Biochemist: The residue that catches my eye on this target is a proline, in the short loop that leads out of a helix. The target is RaiA, the ribosome-associated translation inhibitor, from an Alphaproteobacteria bacterium; the binder is a nanobody. Here are the sequences, each numbered sequentially along the chain shown, not by an antibody scheme.

Target: MKDYFNIKATGKNIELGSFFQKYNLKKLSSVFLKYSANPISANTVLEKRNVFFKVKLDILIDNNIKFETLGRSKIATLALDEAVENISKRLRRHYRKIKNHRLLNNRIDNVKKDLVRFHLNS
Starting nanobody: EVQLVESGGGQVETGGSLRLSCQASGSDFSTLMMAWFRQRPGKEREFVATIQPNNGRTTYGSSVKGRFTISRDNAKSTVYLQMNSLKPEDTAVYYCYALTEEEQSWGQGTQVTVSS

Modelled complex:
């Protein structure tokens, strides 16, 4: 069954409780709202290894942009927190790149506009 | 719990326009990230547009950019999708989506059919 908007968590050889599912939604939605990110899907995989938990996050935004992060801790929610913080850093860097590209294009357009105005006013 | 009700779907000829509406209830609308998705015949559900609650920033799928416009009216707790220059490939069930820190919710969908 296809997940709606795909903010979901699954267990690798472990059953997830409702608390972790709610915690996952809260942590990811908060990040997407904070950074105004458009998440197409957000898949969290929780795996229990011997004495620690491993979290893998696979995030798809803007249709074609993928991020994958990891977190590890003796506590499942803290493993998720680490993975989510790494997503936050990647999102900040990504949107900074987009902002810089727009500013350069606006400069080019403004120069062209000023040249037209100069010619018409002469 | 957020509830979403879509309206405005129907049939229209190629090149025509439609405006979809989605009214939300059960939460403070001003805090909701609102989006539109669609499912074309035989295809997976795909992203169409989103609008952020805080700064109104919008994002569009590449196939609709320049033709579709998402907007919101917080006083009416409503998000809109203005669809212009419609093409037969825009035929789909369009779904409203809302995201909060507590839940994600979908509307039941509204059918848009674009004839040749």
């Amino acid at each position: 069954m296809k997940d709606y908007f795909n903010i979901k968590a699954t267990g690798k050889n472990i059953e997830l409780g409702s608390f972790f599912q709610k915690y996952n939604l809260k942590k990811l939605s908060s990040v997407f709202l904070k950074y105004s990110a458009n998440p197409i899907s957000a898949n969290t995989v929780l795996e229990k290894r011997n004495v620690f938990f491993k979290v893998k996050l696979d995030i798809l935004i803007d249709n074609n942009i993928k991020f994958e992060t990891l977190g590890r801790s003796k506590i499942a929610t803290l493993a998720l927190d680490e993975a989510v913080e790494n997503i936050s850093k990647r999102l900040r860097r990504h949107y900074r790149k987009i902002k810089n590209h727009r500013l350069l294009n606006n400069r080019i357009d403004n120069v062209k506009k000023d040249l037209v105005r100069f010619h018409l006013n002469s | 719990e957020v509830q979403l009700v879509e309206s405005g779907g129907g049939q229209v000829e190629t090149g025509g326009s439609l405006r979809l509406s989605c009214q939300a209830s059960g939460s403070d609308f001003s805090t909701l990230m609102m989006a539109w998705f669609r499912q074309r015949p035989g295809k997976e559900r795909e992203f169409v547009a989103t609008i952020q609650p805080n700064n109104g920033r919008t994002t569009y799928g590449s196939s609709v950019k320049g033709r579709f416009t998402i907007s919101r009216d917080n006083a009416k707790s409503t998000v809109y999708l203005q669809m212009n220059s419609l093409k037969p490939e825009d035929t789909a069930v369009y779904y409203c989506y809302a995201l909060t820190e507590e839940e994600q919710s979908w509307g039941q969908g509204t059918q848009v059919t674009v004839s040749s």

Structural biologist: That proline is P39. It follows S36, A37 and N38, and lies near a greasy helix residue, L33. In the starting model, the nanobody's CDR1 and CDR2 cover this loop, while CDR3 reaches I7 and S29. Every structure and outcome here is a model's prediction, and experiments could disagree.

Biochemist: The first step pairs R57A in CDR2 with Y97V in CDR3. Do these mutations favour or disfavour binding?

Structural biologist: Together they disfavour it, with a large predicted loss, so the start remains the running best. R57 hydrogen-bonds to the backbone of the target's S36, while Y97 only grazes I7. The model can't place either replacement reliably. Alanine has no polar group to replace arginine's, which may contribute, but the two mutations aren't separated.

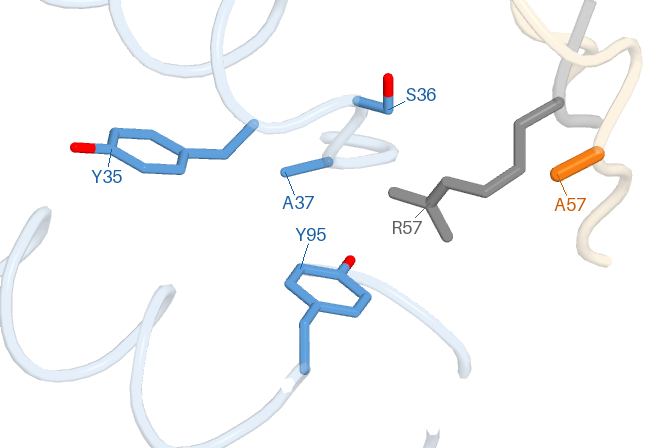
R57A in close-up, with target residues Y35, S36, A37 and Y95; old side chain gray, new one orange, target blue. The close-ups each come from a single predicted structure, whose polar contacts are dashed; the discussion ignores those that don't recur across predictions.

Biochemist: Next, M33L in CDR1 with Q52K in CDR2. Keep or toss, binding-wise?

Structural biologist: Toss; predicted binding worsens. M33 touches the target's L33 and P39, and leucine keeps only P39. K52 gains backbone hydrogen bonds at F32 and Y35 and keeps the one at A37, but N55 and R57 lose theirs to S36. Those losses may outweigh the gains; which mutation is to blame stays open.

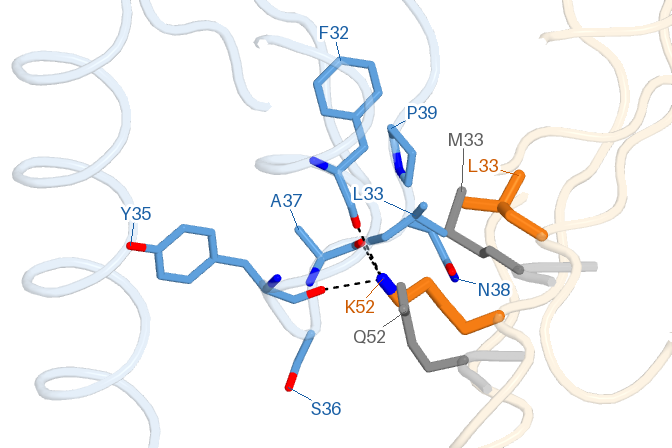
Q52K and M33L, with target residues F32, L33, Y35, S36, A37, N38 and P39.

Biochemist: M33L returns, now with E101I in CDR3. Is it true that this pair would leave binding unaffected?

Structural biologist: No, binding is predicted to rise by a large margin, and both mutations enter the running best. E101 barely meets the target. I101 packs against K26, S30 and L33, and its backbone hydrogen-bonds to S29. This time the binder's L33 holds both the target's L33 and P39. A greasy side chain at 101 plausibly suits the target's leucine, though the pair shares the credit.

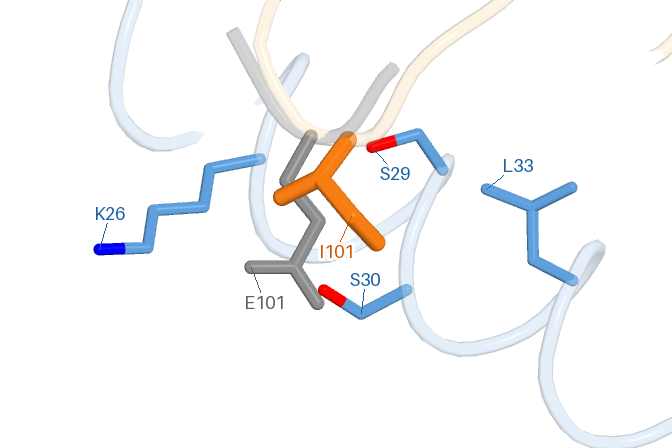
E101I, with target residues K26, S29, S30 and L33.

Biochemist: L99V, also in CDR3, is tried alone. Does it improve, impair or maintain binding?

Structural biologist: It likely impairs binding, and severely. L99 packs on I7 and S29; V99 has no reliably modelled position. Valine is shorter, so it may fill that spot less well. L99 stays.

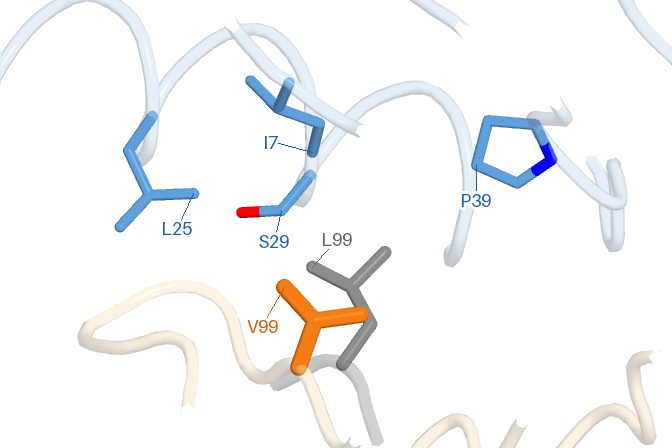
L99V, with target residues I7, L25, S29 and P39.

Biochemist: The next step combines Q52R, Y97W and L99V. Does the trio favour binding?

Structural biologist: It disfavours binding, with a large predicted drop, and the running best stands. Q52 hydrogen-bonds to N38 and to the backbone of S36 and A37, and Y97 touches N6. None of the three new side chains is placed with confidence. L99V alone already did this much harm, so the step says little about the other two.

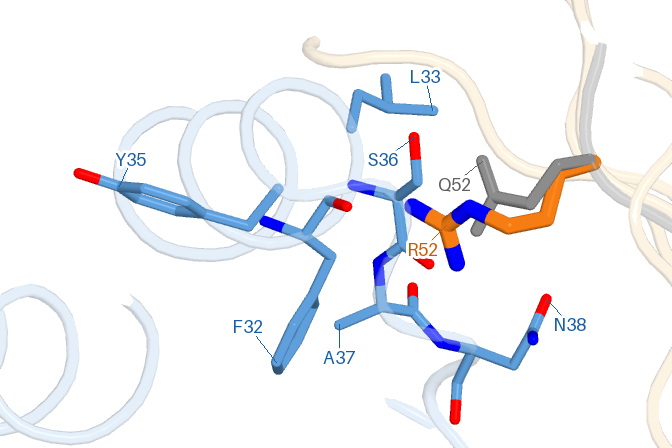
Q52R, laid onto the earlier design's pose, with target residues F32, L33, Y35, S36, A37 and N38.

Biochemist: L33F in CDR1: keep or toss?

Structural biologist: Toss; binding is predicted to worsen. Oddly, F33 keeps the leucine's contacts with the target's L33 and P39 and adds N38. The contacts don't explain the loss.

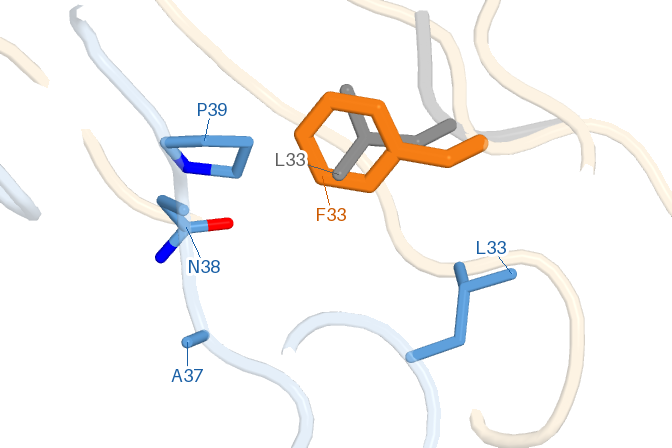
L33F, with target residues L33, A37, N38 and P39.

Biochemist: Now Q52R and N55G in CDR2, plus I101G in CDR3. Would they leave binding unaffected?

Structural biologist: No, binding would drop a long way, by the model's estimate. G101 only brushes K26 and S29, giving up the contacts with S30 and L33. R52 keeps a single backbone hydrogen bond, at L33, and G55 loses its faint touch on S36. Nearby, P53 leaves L33 and R57 loses its bond to S36. Glycine has no side chain to pack, a likely part of the problem, but three mutations are mixed here.

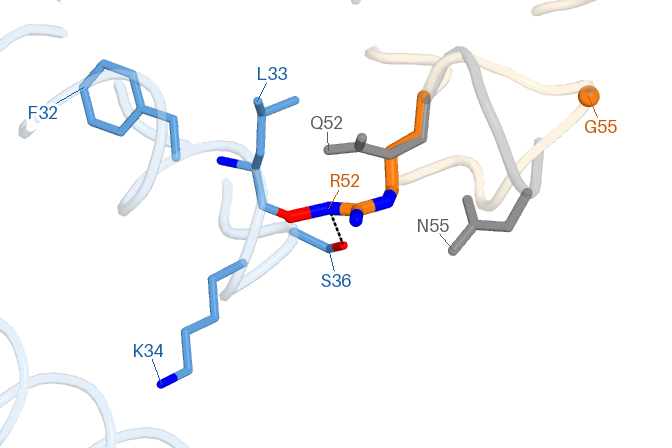
Q52R and N55G, the old binder laid onto the new pose, with target residues F32, L33, K34 and S36.

Biochemist: Another trio: L33K in CDR1, with I101E and E102Y in CDR3. Improve, impair or maintain?

Structural biologist: Likely impair, and heavily. E101 forms a salt bridge with K26 and keeps the backbone bond to S29, but no longer packs on S30 and L33. K33 hydrogen-bonds to the backbone of P39 instead of packing there, and Y102 makes only glancing contact, as E102 did. T50 and P53 also lose their packing on N38 and L33. Charge probably serves this greasy patch poorly, even with a salt bridge, though no single mutation can be blamed.

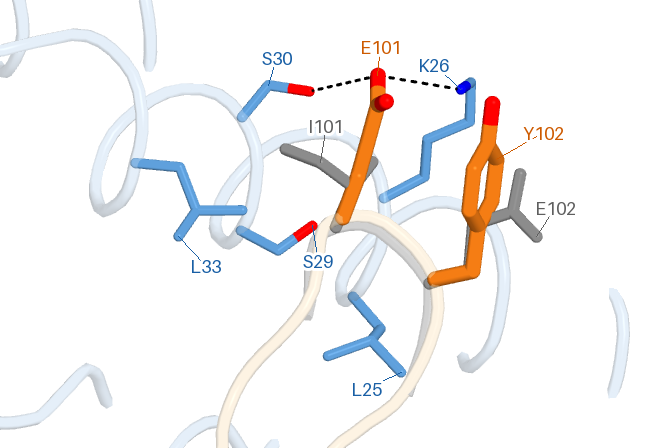
I101E and E102Y, with target residues L25, K26, S29, S30 and L33.

Biochemist: T59L, at the far end of CDR2. Does it favour binding?

Structural biologist: It disfavours binding, with a large predicted loss. T59 hydrogen-bonds to N38 and packs on N38, D62 and N63. L59 gains I40 but loses the hydrogen bond and N63, and Q104 loses its backbone bond to N6. Leucine can't hydrogen-bond through its side chain, which likely matters beside such polar neighbours.

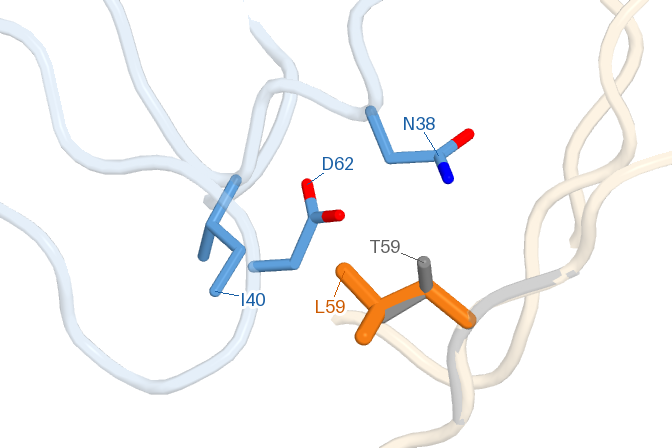
T59L, the old binder laid onto the new pose, with target residues N38, I40 and D62.

Biochemist: N55V, in CDR2: keep or toss?

Structural biologist: Either; predicted binding is about the same, and the running best keeps N55. The asparagine barely reaches S36 in this model and the valine has no steady contact, so little seems to be at stake. I101 does lose its contact with L33, without a visible penalty.

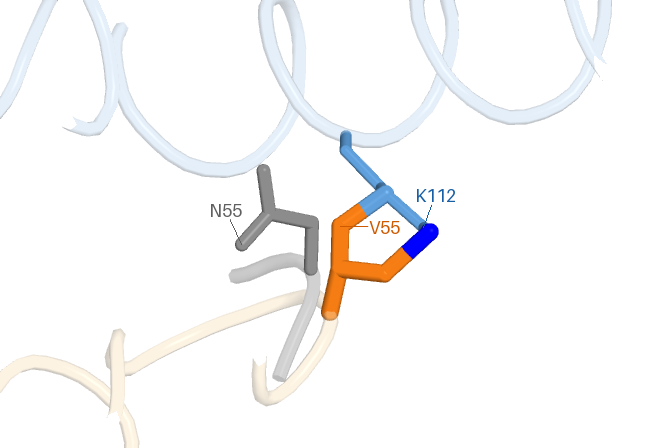
N55V, the old binder laid onto the new pose, with target residue K112.

Biochemist: Back to CDR3 for L99P. Is it true that binding would be unaffected?

Structural biologist: No, it would drop sharply, according to the model. L99 packs on I7 and S29, and P99 can't be placed with confidence. Proline is smaller and more rigid than leucine, which may be why it fails here.

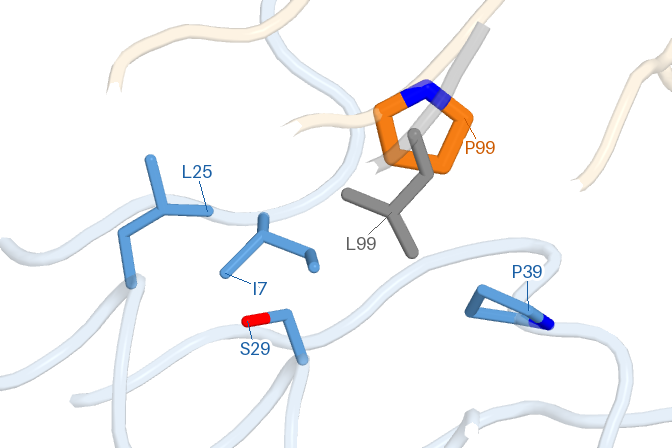
L99P, laid onto the earlier design's pose, with target residues I7, L25, S29 and P39.

Biochemist: Y97W now comes alone. Improve, impair or maintain?

Structural biologist: Likely improve, and W97 joins the running best. Y97 touches only N6, while W97 covers N6, I7 and P39. T50 also gains a hydrogen bond to N38. Tryptophan's larger aromatic surface plausibly suits the isoleucine and proline.

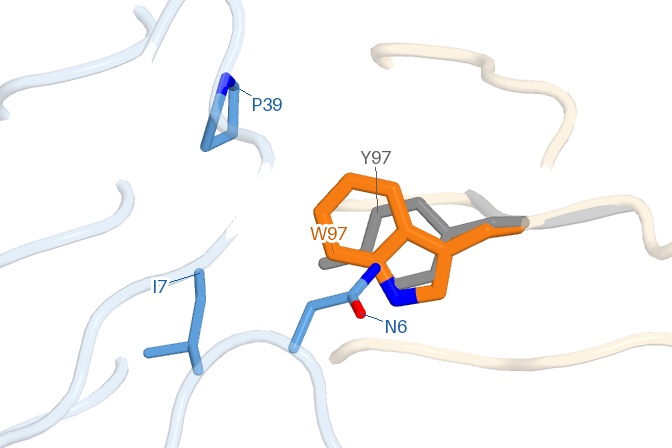
Y97W, with target residues N6, I7 and P39.

Biochemist: Then L33W in CDR1, with Q52K and N54D in CDR2. Do they favour binding?

Structural biologist: They disfavour it, with a large predicted loss. W33 touches more of the target, adding F32, S36 and N38 to L33 and P39. But the whole pose shifts: framework residue F47 leaves I40, and T50 loses its bond to N38. K52 trades its bonds to A37 and N38 for one to the backbone of L33, keeping S36. The bulk of tryptophan may force the shift, though the mutations aren't separated.

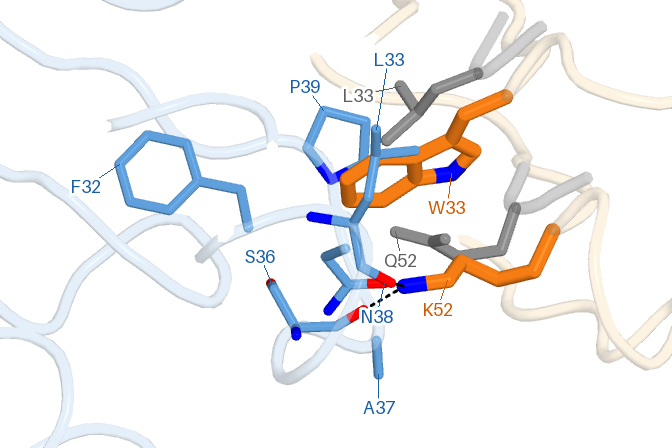
L33W and Q52K, with target residues F32, L33, S36, A37, N38 and P39.

Biochemist: Three CDR2 mutations together: T50A, N54K and T58K. Keep or toss?

Structural biologist: Keep; predicted binding improves, and all three are carried forward. A50 still packs on N38 but loses threonine's hydrogen bond. K54 and K58 barely touch the target, as before. Around them, Q52 gains a bond to the backbone of F32, T59 bonds to D62, and R57's backbone bonds to N38. The contacts don't show which mutation helps.

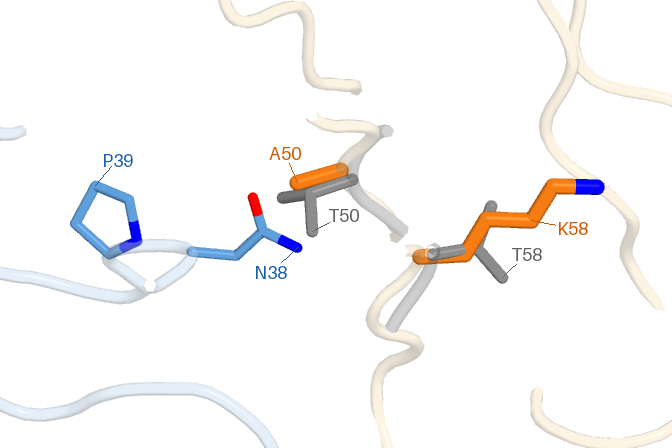
T50A and T58K, with target residues N38 and P39.

Biochemist: R57 gets another test, with R57H. Would that leave binding unaffected?

Structural biologist: Yes, essentially, by prediction, and R57 stays in the running best. The arginine has a salt bridge with D62 and hydrogen bonds to Y95 and the backbone of S36. H57 gives up Y95 and S36 but still hydrogen-bonds to D62, and its backbone keeps N38. Remaining polar may be enough.

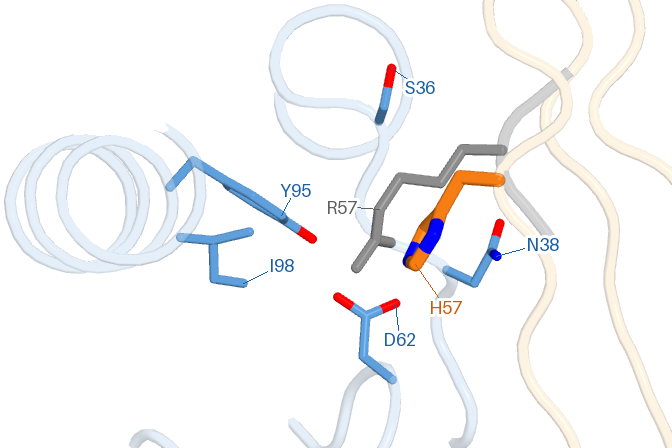
R57H, with target residues S36, N38, D62, Y95 and I98.

Biochemist: K54Q in CDR2 joins W97S and I101W in CDR3. Improve, impair or maintain?

Structural biologist: Likely impair. S97 loses touch with N6, I7 and P39, and W101 merely skims the surface where I101 packs. Q104 also loses its backbone bonds to N6 and I7. Q54 changes little. Serine is too small to replace tryptophan's surface, a likely factor, but the blame is shared.

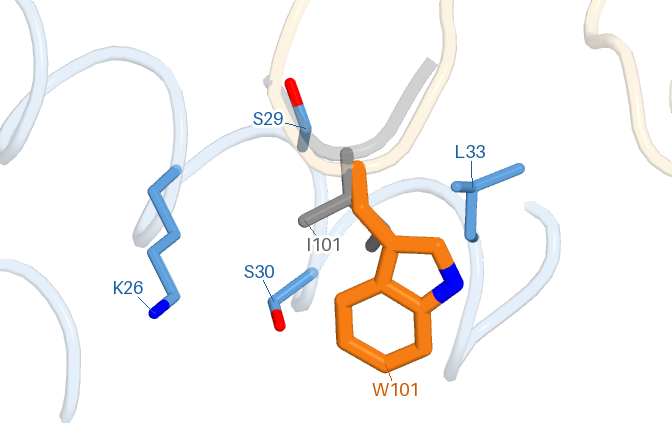
I101W, with target residues K26, S29, S30 and L33.

Biochemist: Next, A50T in CDR2 and I101E in CDR3. Do they favour binding?

Structural biologist: They disfavour it, by prediction. T50 packs on N38 just as A50 does. E101 keeps its backbone bond to S29 and its contact with S30 but loses K26 and L33, and T59 drops its bond to D62. A charged group is probably a poor partner for L33, though the two mutations came together.

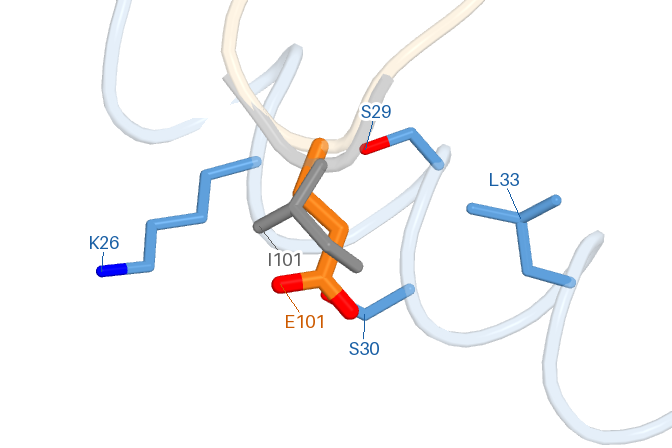
I101E, with target residues K26, S29, S30 and L33.

Biochemist: Q104E, near the end of CDR3: keep or toss?

Structural biologist: Toss; binding is predicted to worsen greatly. Q104 packs on F5 and I7 and hydrogen-bonds to the backbone of N6 and I7. E104 has no dependable position in the model. The size hardly changes, so the added negative charge is the likely culprit.

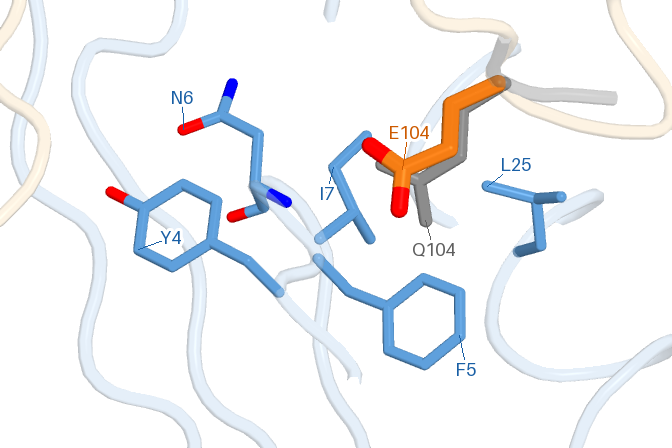
Q104E, laid onto the earlier design's pose, with target residues Y4, F5, N6, I7 and L25.

Biochemist: And L33W in CDR1, A50H in CDR2 and E102I in CDR3. Would binding be unaffected?

Structural biologist: No, a large drop is predicted. W33 gains F32, A37 and N38 but loses P39. H50 adds a hydrogen bond to N38, and I102 barely meets L25. Meanwhile Q52 loses its bonds to the backbone of F32 and A37, and N55 its bond to S36. Tryptophan's bulk may again disturb its neighbours, but the trio can't be untangled.

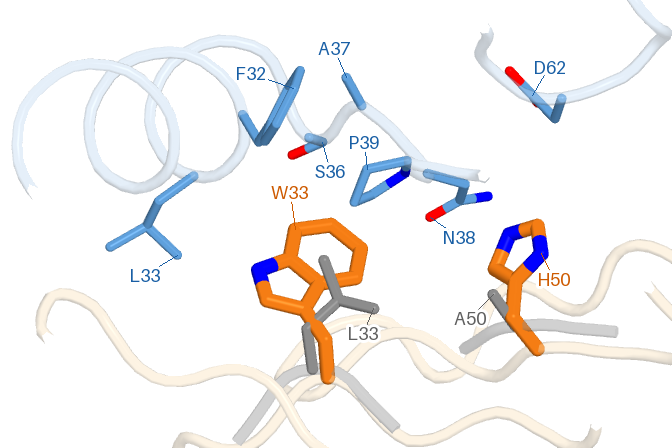
L33W and A50H, with target residues F32, L33, S36, A37, N38, P39 and D62.

Biochemist: So which design is the overall best?

Structural biologist: The one carrying M33L, E101I, Y97W, T50A, N54K and T58K, predicted to bind far better than the start.

Final nanobody: EVQLVESGGGQVETGGSLRLSCQASGSDFSTLLMAWFRQRPGKEREFVAAIQPKNGRKTYGSSVKGRFTISRDNAKSTVYLQMNSLKPEDTAVYYCWALTIEEQSWGQGTQVTVSS

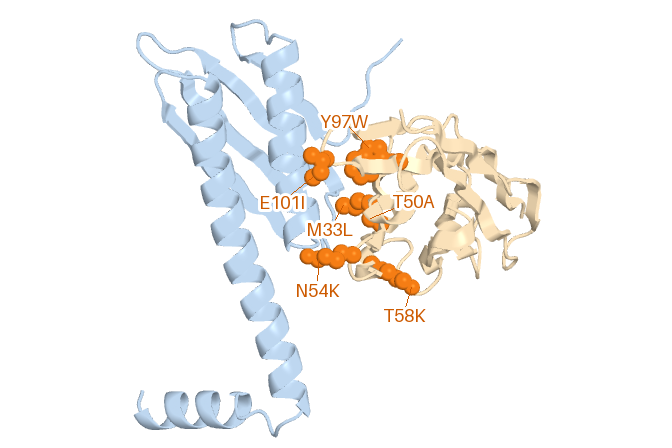
The whole final complex, target pale blue and binder pale orange, with side chains that differ from the start as orange spheres.

Biochemist: What does this target want from a binder, then?

Structural biologist: The predictions favor greasy side chains of the right size in three places. Position 99 wants leucine, against I7 and S29; valine and proline each fail alone. Position 101 favors isoleucine, against K26, S30 and L33; glutamate, glycine and tryptophan all sit in losing steps, though always with other mutations. Position 33 favors leucine, against the target's L33 and P39. Phenylalanine alone is worse, and tryptophan and lysine appear only in losing combinations.

Position 97 favors a broad aromatic, with tryptophan ahead of tyrosine against N6, I7 and P39.

Biochemist: And the polar positions?

Structural biologist: Keep glutamine at 104, for the backbone of N6 and I7, and avoid glutamate. Keep threonine at 59, beside N38 and D62, rather than leucine. Glutamine at 52 looks best for the S36 to N38 loop, since lysine and arginine appear only in losing steps, but never alone. Position 57 wants a polar side chain near D62: arginine and histidine rank alike, while alanine fails alongside another mutation. Position 55 tolerates valine. Alanine at 50 and lysines at 54 and 58 help as a set, with no telling which matters. Above all, more contacts don't guarantee a better prediction, as phenylalanine at 33 shows.